# Reshaping an antibody interface against a DUF4354 protein

The target, a DUF4354 family protein from Enterobacteriaceae (possibly one domain of it): MIIQAIPSSEETVVVEGKPMYEKTFKVVVYSKAKEPIELTGYVGCYKAFDEKGKEFDGRMVQADLLGTLKEGAKEGEISFVSDDESIYNAKFVKWSKDCPKLAKHPQ

The starting antibody Fv: VH: QVQLQESGPGLVKPSETLSLTCAVSGYTIGKGNILGWIRQPPGKGLEWIGSIDHSGSALYNPSLKSRVTISVDTSKNQFSLKLSSVTAADTAVYYCAGRNLITGKGLNWGQGTLVTVSS VL: QSVLTQPPSVSAAPGQKVTISCSGSSSIMDAVVISWYQQLPGTAPKKLIYDDNKRASGIPDRFSGSKSGTSATLGITGLQTGDEADYYCGTAENDYTWVFGGGTKLEIK

Co-folded model of the target and the binder:
Amino acid sequence: MIIQAIPSSEETVVVEGKPMYEKTFKVVVYSKAKEPIELTGYVGCYKAFDEKGKEFDGRMVQADLLGTLKEGAKEGEISFVSDDESIYNAKFVKWSKDCPKLAKHPQ
Amino acid sequence: QVQLQESGPGLVKPSETLSLTCAVSGYTIGKGNILGWIRQPPGKGLEWIGSIDHSGSALYNPSLKSRVTISVDTSKNQFSLKLSSVTAADTAVYYCAGRNLITGKGLNWGQGTLVTVSS
Amino acid sequence: QSVLTQPPSVSAAPGQKVTISCSGSSSIMDAVVISWYQQLPGTAPKKLIYDDNKRASGIPDRFSGSKSGTSATLGITGLQTGDEADYYCGTAENDYTWVFGGGTKLEIK
Repeated sequence: MIIQAIPSSEETVVVEGKPMYEKTFKVVVYSKAKEPIELTGYVGCYKAFDEKGKEFDGRMVQADLLGTLKEGAKEGEISFVSDDESIYNAKFVKWSKDCPKLAKHPQ
Repeated sequence: QVQLQESGPGLVKPSETLSLTCAVSGYTIGKGNILGWIRQPPGKGLEWIGSIDHSGSALYNPSLKSRVTISVDTSKNQFSLKLSSVTAADTAVYYCAGRNLITGKGLNWGQGTLVTVSS
Repeated sequence: QSVLTQPPSVSAAPGQKVTISCSGSSSIMDAVVISWYQQLPGTAPKKLIYDDNKRASGIPDRFSGSKSGTSATLGITGLQTGDEADYYCGTAENDYTWVFGGGTKLEIK
């Protein structure tokens, strides 16, 4: 499975009176594997990384990037949100099995 | 004060399309909002129908996917449900609901509207 | 078959305590947080508990939530006749896909 991610926007939003920093990527996920890959919240999550390896969890994953992947591609946007402005340094997106619990408040 | 309010016909004939709208107040539909429809047949449990984000990206319950379309109109701060080819089995109270992915905190529910499918 | 399993009903007298369970597989329960909703007769569901154990705004502290292993639990103490309702646990498989237990009817004698 290969993930290509291109930065598309950086925005500041105010949530409950606090500034939050949002970085959005346009993402393509593709696989030549015959066996299905399950891109569901129970199996894993998308994470973003900066060049120093600092991790940021995906918060808003478009539905088209979820579900079963088999010999093909999925495309959509992922937005990563943090109270730490360093999220704007994120450059890479990976699929990870080490995830925060679903429906949790972002850090 | 966040509020979600369903509207639409309470009676739909078999084979026709059920169409409902949910008006959202207390916030503007935007990034982080996930909006959806849940139904409850009389005396039965809750069934998730589908959900949509502000961009129009949606997921549907596989058991209904072939008959369901959910749409969002951010200019009206509303989202909608269309369920085609209805039968008596589609008689239920229909709820709209929403959550904010940034703040979390589970679902906020509309009041629900009964839709009866009958000839 | 529901991903989240709840008992169909529980009953108790006014002033007593009850617990309502919500069970799932370890793979699901380890990955999620659980919310609880109260549905009074003829009304919409109302959020009671989110993030396993946090009370929604305006919910009295006699309502509590916990999660351990493959089970989440709603606790209600000091039962009142107004607590007679259906109670649902719920979670998300992903941001879009919402999952509910089958519901538990609480009967007050």

Numbering is sequential along each chain. Antibody residues are marked HC (heavy chain) or LC (light chain), and unmarked residues are the target's.

The site combines strand residues V15, E22, R59 and M60, helical A63, and loop residues including E16, Y42 and K101 to A103. Initially, HC K31 and HC K105 form salt bridges with E22 and E16, while the light chain lies against Y42 and pairs backbones with L102. Every structure and outcome here is computed, not measured.

## 1. HC G32→Y + HC T103→Q

HC G32, in CDR-H1, only grazes M60, and HC T103, in CDR-H3, rests against E16. What do larger side chains do here?

The pair is predicted to be highly beneficial and becomes the current lead. HC Y32 hydrogen-bonds to E22 and packs against E22, R59 and M60, while HC Q103 hydrogen-bonds to the backbone of V14 and E16. The tyrosine probably fills space that glycine leaves empty, although either substitution could contribute.

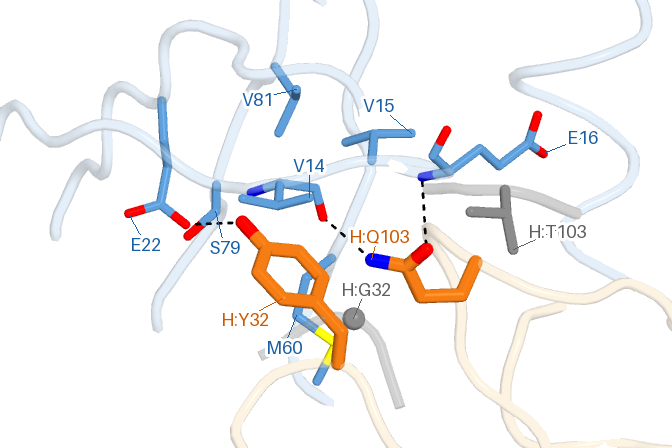
HC G32→Y + HC T103→Q near V14, E16, E22 and M60, with old side chains gray, new ones orange and target residues blue. Only one of the repeated predictions is pictured each time, with dashes for its possible hydrogen bonds; the text counts only contacts that most of the models share.

## 2. HC A58→T + HC I102→L

HC A58, in CDR-H2, brushes A63, and HC I102, in CDR-H3, lies against V15 and R59. Do such modest changes matter?

They are expected to help, and both are carried forward. Each position keeps its partners, but the pose shifts: HC K105 gains a hydrogen bond to the K101 backbone, while those from HC S57 to A63 and HC Q103 to V14 disappear. Leucine's different branching may fit better, but the contacts give no clear explanation.

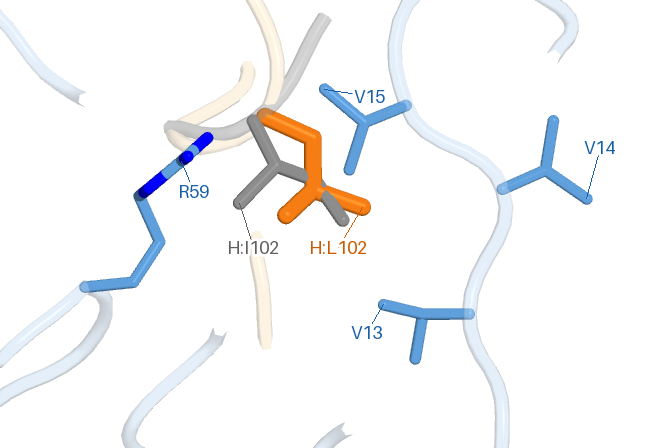
HC I102→L beside V13, V14, V15 and R59.

## 3. HC D53→S + HC L59→Y + HC L102→Y

In CDR-H2, HC D53 skims Q62 and A63, and HC L59 packs against A63. HC L102 contacts V15 and R59. How does a candidate with a serine and two tyrosines fare?

It is predicted to bind far worse. HC S53 has no steady contact, though HC Y59 hydrogen-bonds to the A63 and L66 backbone and HC Y102 reaches as far as E22 and V81. The pose shifts, and HC K31 loses its bonds to E22, T24 and S79. The new rings may win their contacts by displacing a more valuable anchor.

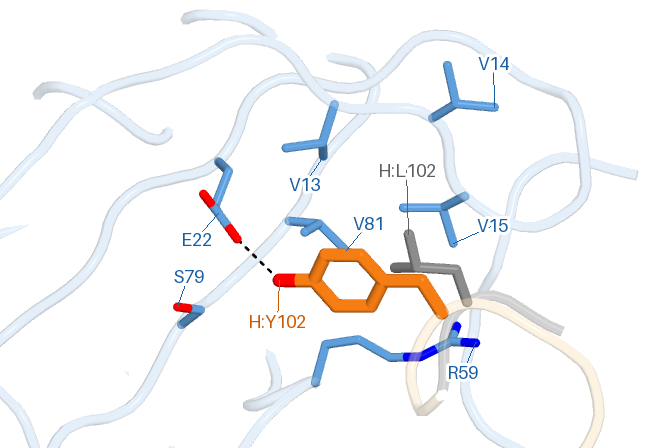
HC L102→Y among V13, V15, E22, R59 and V81.

## 4. HC R99→Y + LC A56→P + LC A92→G

In the current lead, neither HC R99 (CDR-H3) nor LC A56 (CDR-L2) steadily touches the target, and LC A92 (CDR-L3) only brushes Y42. Can such peripheral positions affect binding?

The combination is expected to hurt. The replacements make no new contacts. HC L102 reaches V13, but HC K105 loses its bond to K101 and LC D51 leaves L102, suggesting an indirect effect on the loops.

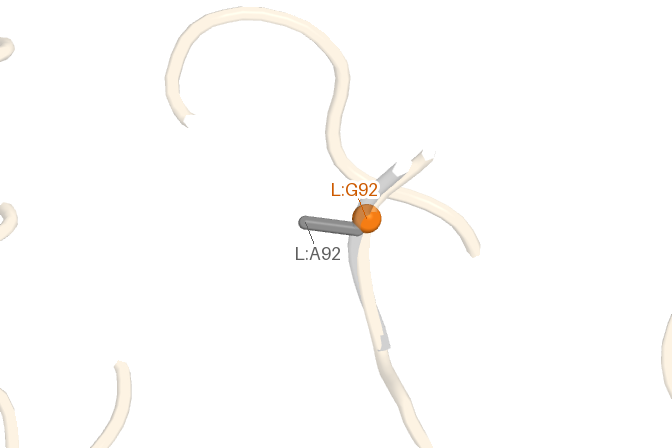
LC A92→G, with no target residue near enough to draw.

## 5. LC A31→F + LC D51→E + LC V99→L

LC A31 (CDR-L1) sits against Y42, LC D51 (CDR-L2) packs against L102, and LC V99 (CDR-L3) grazes Y42. What happens when all three grow?

The result is predicted to be severely damaging. LC F31 only skims Y42 and K101, LC E51 trades L102 for faint contact with P106 and Q107, and LC L99 adds nothing. Two hydrogen bonds to K101 vanish. Extra bulk may keep the light chain from seating closely.

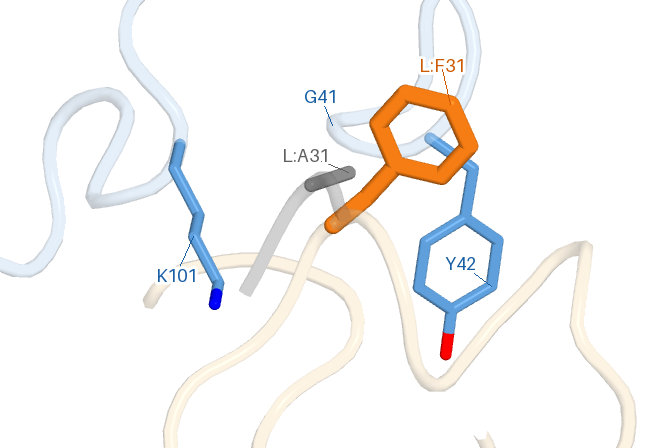
LC A31→F near G41, Y42 and K101.

## 6. HC R99→Y + LC T97→V

Neither HC R99 nor LC T97, in CDR-L3, has a steady target partner. How does making both less polar affect the current lead?

This candidate is predicted to bind worse. Both positions stay out of contact. CDR-H2 gains contacts with A63, but two hydrogen bonds to K101 are lost and LC A31 leaves Y42, possibly an unfavorable exchange.

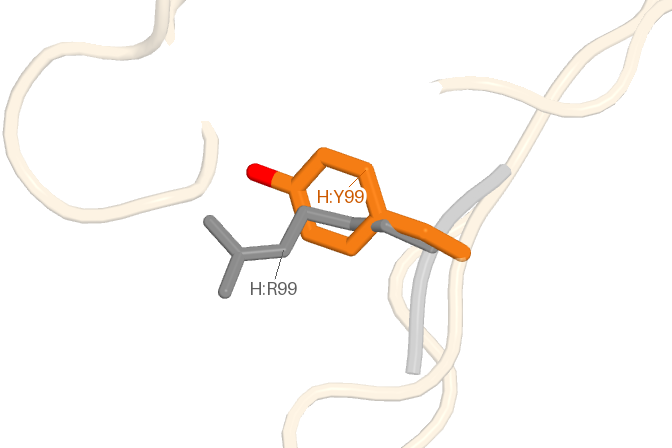
HC R99→Y, with no target residue close enough to show.

## 7. HC L102→F + LC V32→T

HC L102 contacts V15 and R59, and LC V32, in CDR-L1, lies against Y42. How does the site respond to phenylalanine and threonine?

The pair is predicted to be neutral, so the current lead stays. HC F102 keeps both partners and adds V81, while HC Y32 stops packing against E22. LC T32, shaped much like valine, retains Y42. The small gain and loss may cancel.

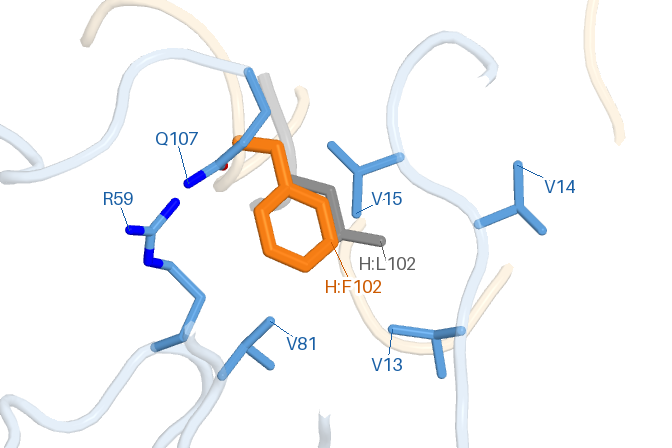
HC L102→F near V13, V15, R59 and V81.

## 8. LC A56→P + LC A92→G

LC A56 makes no steady contact, and LC A92 just reaches Y42. What do these substitutions do while HC R99 remains?

They are predicted to be tolerated, without gain, and are not kept. Neither position changes partners, although three contacts with K101 disappear. Comparison with candidate 4 points to HC R99→Y as the liability there, and suggests that losing K101 contacts need not be costly.

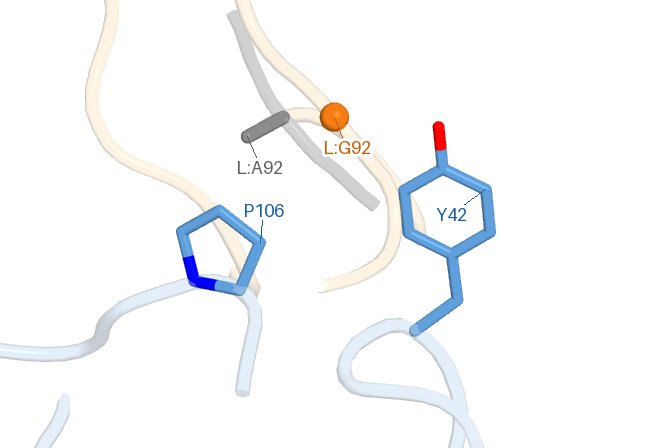
LC A92→G with Y42 and P106.

## 9. HC Y32→N + LC A31→S + LC V32→F

HC Y32 hydrogen-bonds to E22 and covers E22, R59, M60 and V81. LC A31 and LC V32 both rest on Y42. What follows from moving aromatic bulk between the chains?

The change is predicted to be strongly deleterious. HC N32 keeps the hydrogen bond but none of the packing. LC S31 makes only glancing contacts, while LC F32 lies against G41 and Y42. New bonds from HC K31 to S9 and E11 do not compensate. Losing the tyrosine ring is a plausible cause, though the light chain could share responsibility.

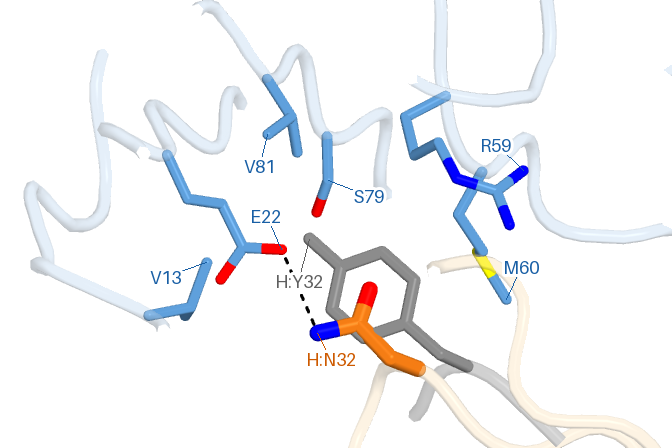
HC Y32→N near E22, R59, M60 and V81.

## 10. HC R99→Y + LC A56→P

Both original residues lack steady target contacts. What does this pair do with LC A92 left in place?

It is expected to hurt. Neither replacement reaches the target; HC L102 gains V13, and three K101 contacts go. Candidate 8 loses the same three without a predicted penalty, so the contacts do not explain this result.

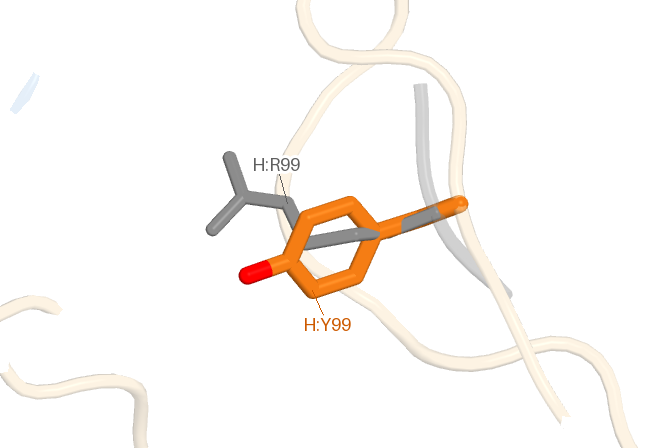
HC R99→Y, with no target residue within drawing range.

## 11. HC G30→S + LC A92→G

HC G30, in CDR-H1, has no steady partner, and LC A92 grazes Y42. What comes of removing one glycine and introducing another?

Binding is predicted to be worse. HC S30 stays out of contact, LC G92 still grazes Y42, and K101 again loses contacts. Glycine permits backbone angles that other residues disfavor, so altered loop shape is a possible reason.

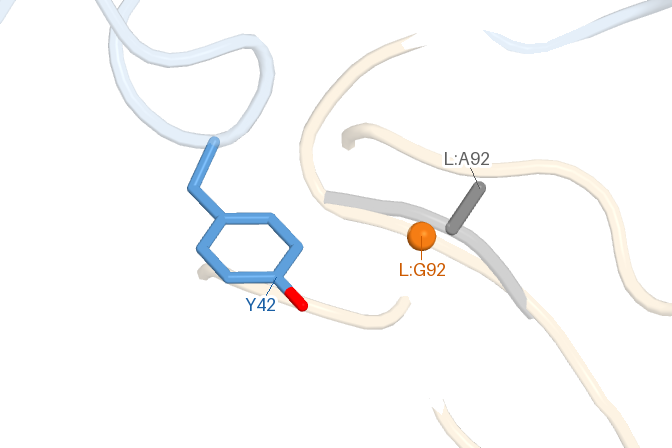
LC A92→G beside Y42.

## 12. HC Y32→K + HC L59→P + LC D51→G

HC Y32 spans E22, R59, M60 and V81, HC L59 touches A63, and LC D51 touches L102. What happens when all three change together?

The candidate is predicted to bind far worse, and no reliable bound arrangement emerges. Lysine could in principle pair with E22, but lacks a flat packing surface, while proline and glycine may disturb their loops. These explanations remain speculative.

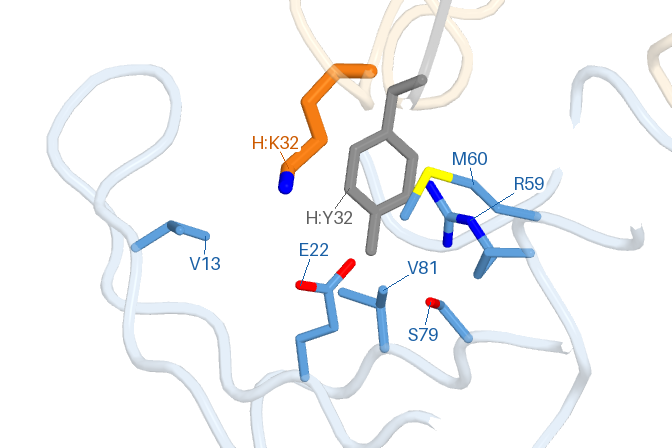
HC Y32→K with E22, R59, M60 and V81.

## 13. HC G30→S + HC R99→Y + LC A92→G

HC G30 and HC R99 have no steady contacts, and LC A92 skims Y42. How do these familiar substitutions behave as a trio?

Together they are predicted to be advantageous, and this becomes the current lead. HC S30 remains out of contact, HC Y99 brushes A103 and K104, and LC G92 lightly touches Y42, L102 and A103. HC D53 hydrogen-bonds to the A63 backbone and HC S57 packs against A63 and D64, although bonds to Q62 and K101 are lost.

Only HC R99→Y separates this from candidate 11, and only HC G30→S and the absence of LC A56→P separate it from candidate 4. The tyrosine's value therefore appears to depend on its background, perhaps through a joint adjustment of the loops.

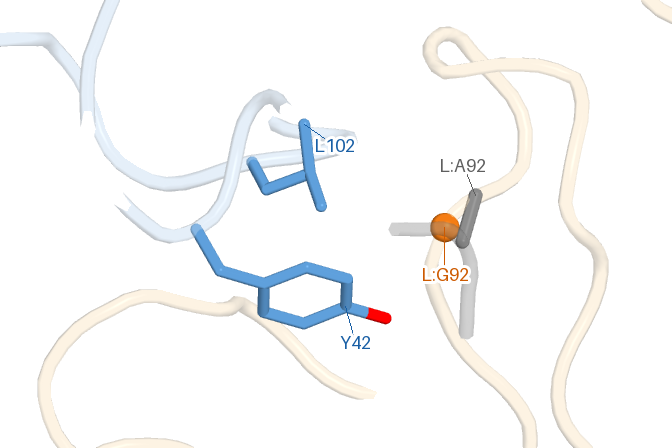
LC A92→G near Y42 and L102.

## 14. HC Y32→G + LC D95→Q

HC Y32 now covers S79 as well. LC D95, in CDR-L3, hydrogen-bonds to the G41 backbone and packs against L102. What do glycine and glutamine offer instead?

The pair is predicted to be deleterious. HC G32 only grazes M60, LC Q95 switches to the R59 and V61 backbone, and the pose shifts, rearranging CDR-H2's contacts. The new hydrogen bonds probably cannot replace the lost packing.

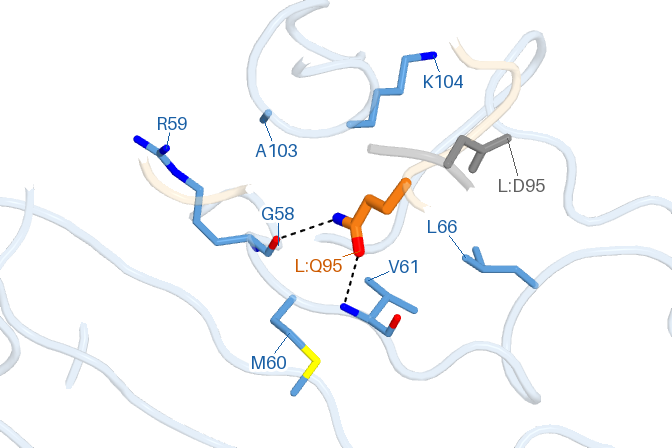
LC D95→Q near R59, M60, V61 and A103.

## 15. HC L102→A + LC V32→F

HC L102 packs against V15 and R59, with a backbone hydrogen bond to R59. LC V32 contacts Y42 and the target's L102. What if the first shrinks and the second grows?

This is expected to hurt badly. HC A102 retains only the backbone bond, and LC F32 keeps Y42 but exchanges L102 for G41. The pose shifts and the HC K105 salt bridge to E16 breaks. A gap beside V15, crowding near Y42, or both could be responsible.

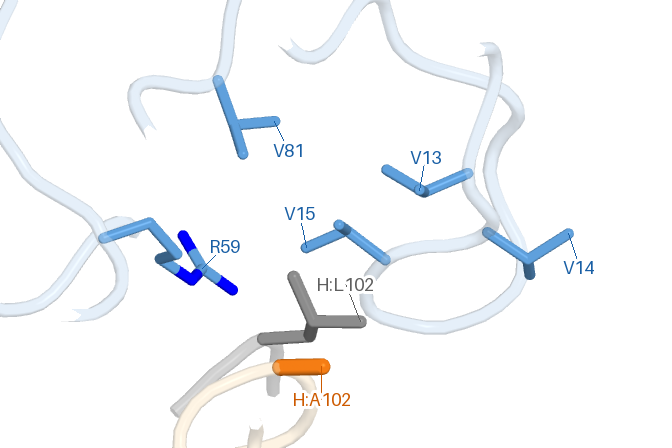
HC L102→A beside V13, V15, R59 and V81.

## 16. HC K31→R + HC S55→G

HC K31 forms a salt bridge with E22, hydrogen-bonds to T24 and S79, and packs against M60. HC S55, in CDR-H2, brushes Q62. How do arginine and glycine compare?

They are predicted to be highly damaging. HC R31 keeps E22 and S79 but loses T24 and M60, and HC G55 has no steady contact. HC Y32 and HC L102 also lose some packing. Arginine's broad tip may fit less well than lysine's, although glycine could also loosen CDR-H2.

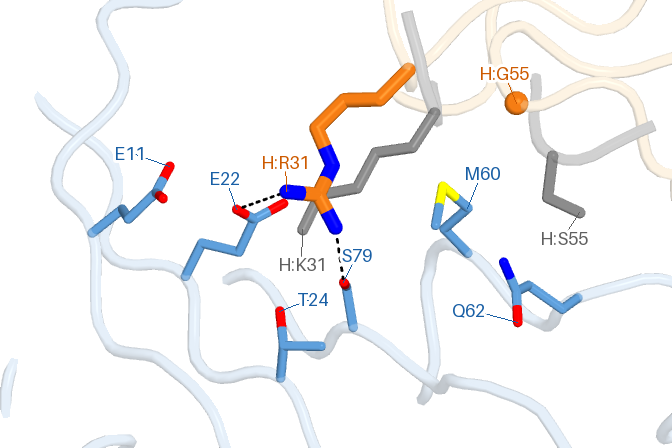
HC K31→R + HC S55→G near E22, T24, M60, Q62 and S79.

## 17. HC Y32→F + HC L102→S

HC Y32 donates a hydrogen bond to E22 alongside its broad packing, and HC L102 covers V15 and R59. What happens when one loses a hydroxyl and the other becomes small and polar?

Predicted binding is far worse, with no dependable pose. Phenylalanine cannot make the E22 bond and serine offers V15 little nonpolar surface, so two neighboring anchors may weaken at once.

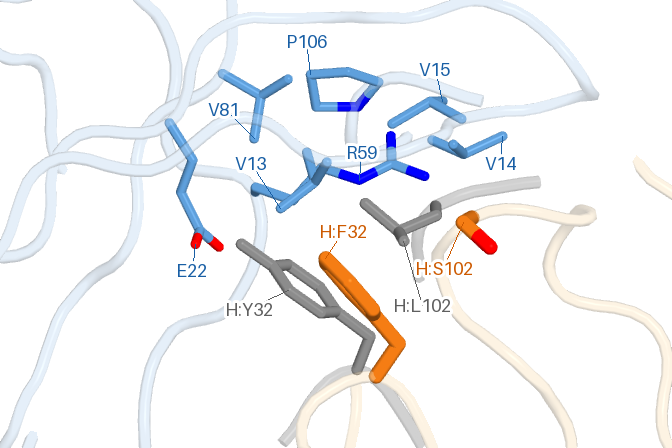
HC Y32→F + HC L102→S near V15, E22, R59 and V81.

## What this target wants

The best design is candidate 13, which has a confidently modelled interface and is predicted to bind far better than the start. It carries HC G30→S + HC G32→Y + HC A58→T + HC R99→Y + HC I102→L + HC T103→Q + LC A92→G.

Its sequence: VH: QVQLQESGPGLVKPSETLSLTCAVSGYTISKYNILGWIRQPPGKGLEWIGSIDHSGSTLYNPSLKSRVTISVDTSKNQFSLKLSSVTAADTAVYYCAGYNLLQGKGLNWGQGTLVTVSS VL: QSVLTQPPSVSAAPGQKVTISCSGSSSIMDAVVISWYQQLPGTAPKKLIYDDNKRASGIPDRFSGSKSGTSATLGITGLQTGDEADYYCGTGENDYTWVFGGGTKLEIK

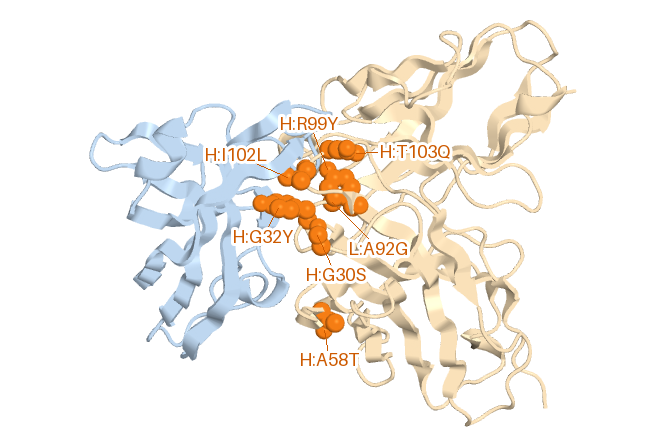
The final complex, with the target pale blue, the antibody pale orange and side chains that differ from the start as orange spheres.

The predictions favor tyrosine at HC 32, offering a ring to R59, M60 and V81 and a hydroxyl to E22. They favor lysine at HC 31 for E22, T24 and S79, and a substantial nonpolar side chain at HC 102 for V15 and R59: leucine, with phenylalanine apparently tolerated. HC Q103 bonds to the target backbone, HC K105 supplies a positive charge for E16, and HC D53 and HC S57 provide short polar groups at A63 and D64.

In the light chain, the models favor compact residues at LC 31 and LC 32, where CDR-L1 meets Y42 and pairs with the L102 backbone. LC D51, LC D95 and LC Y96 add hydrogen bonds to the backbone of H105, G41 and V61, respectively.

The predictions argue against replacing HC Y32 or HC K31, putting alanine, serine or tyrosine at HC 102, or adding phenylalanine at LC 31 or LC 32, though each of these appears only alongside other substitutions. They favor HC S30, HC Y99 and LC G92 as a set, and give no reason to pursue extra contacts at the expense of the existing anchors.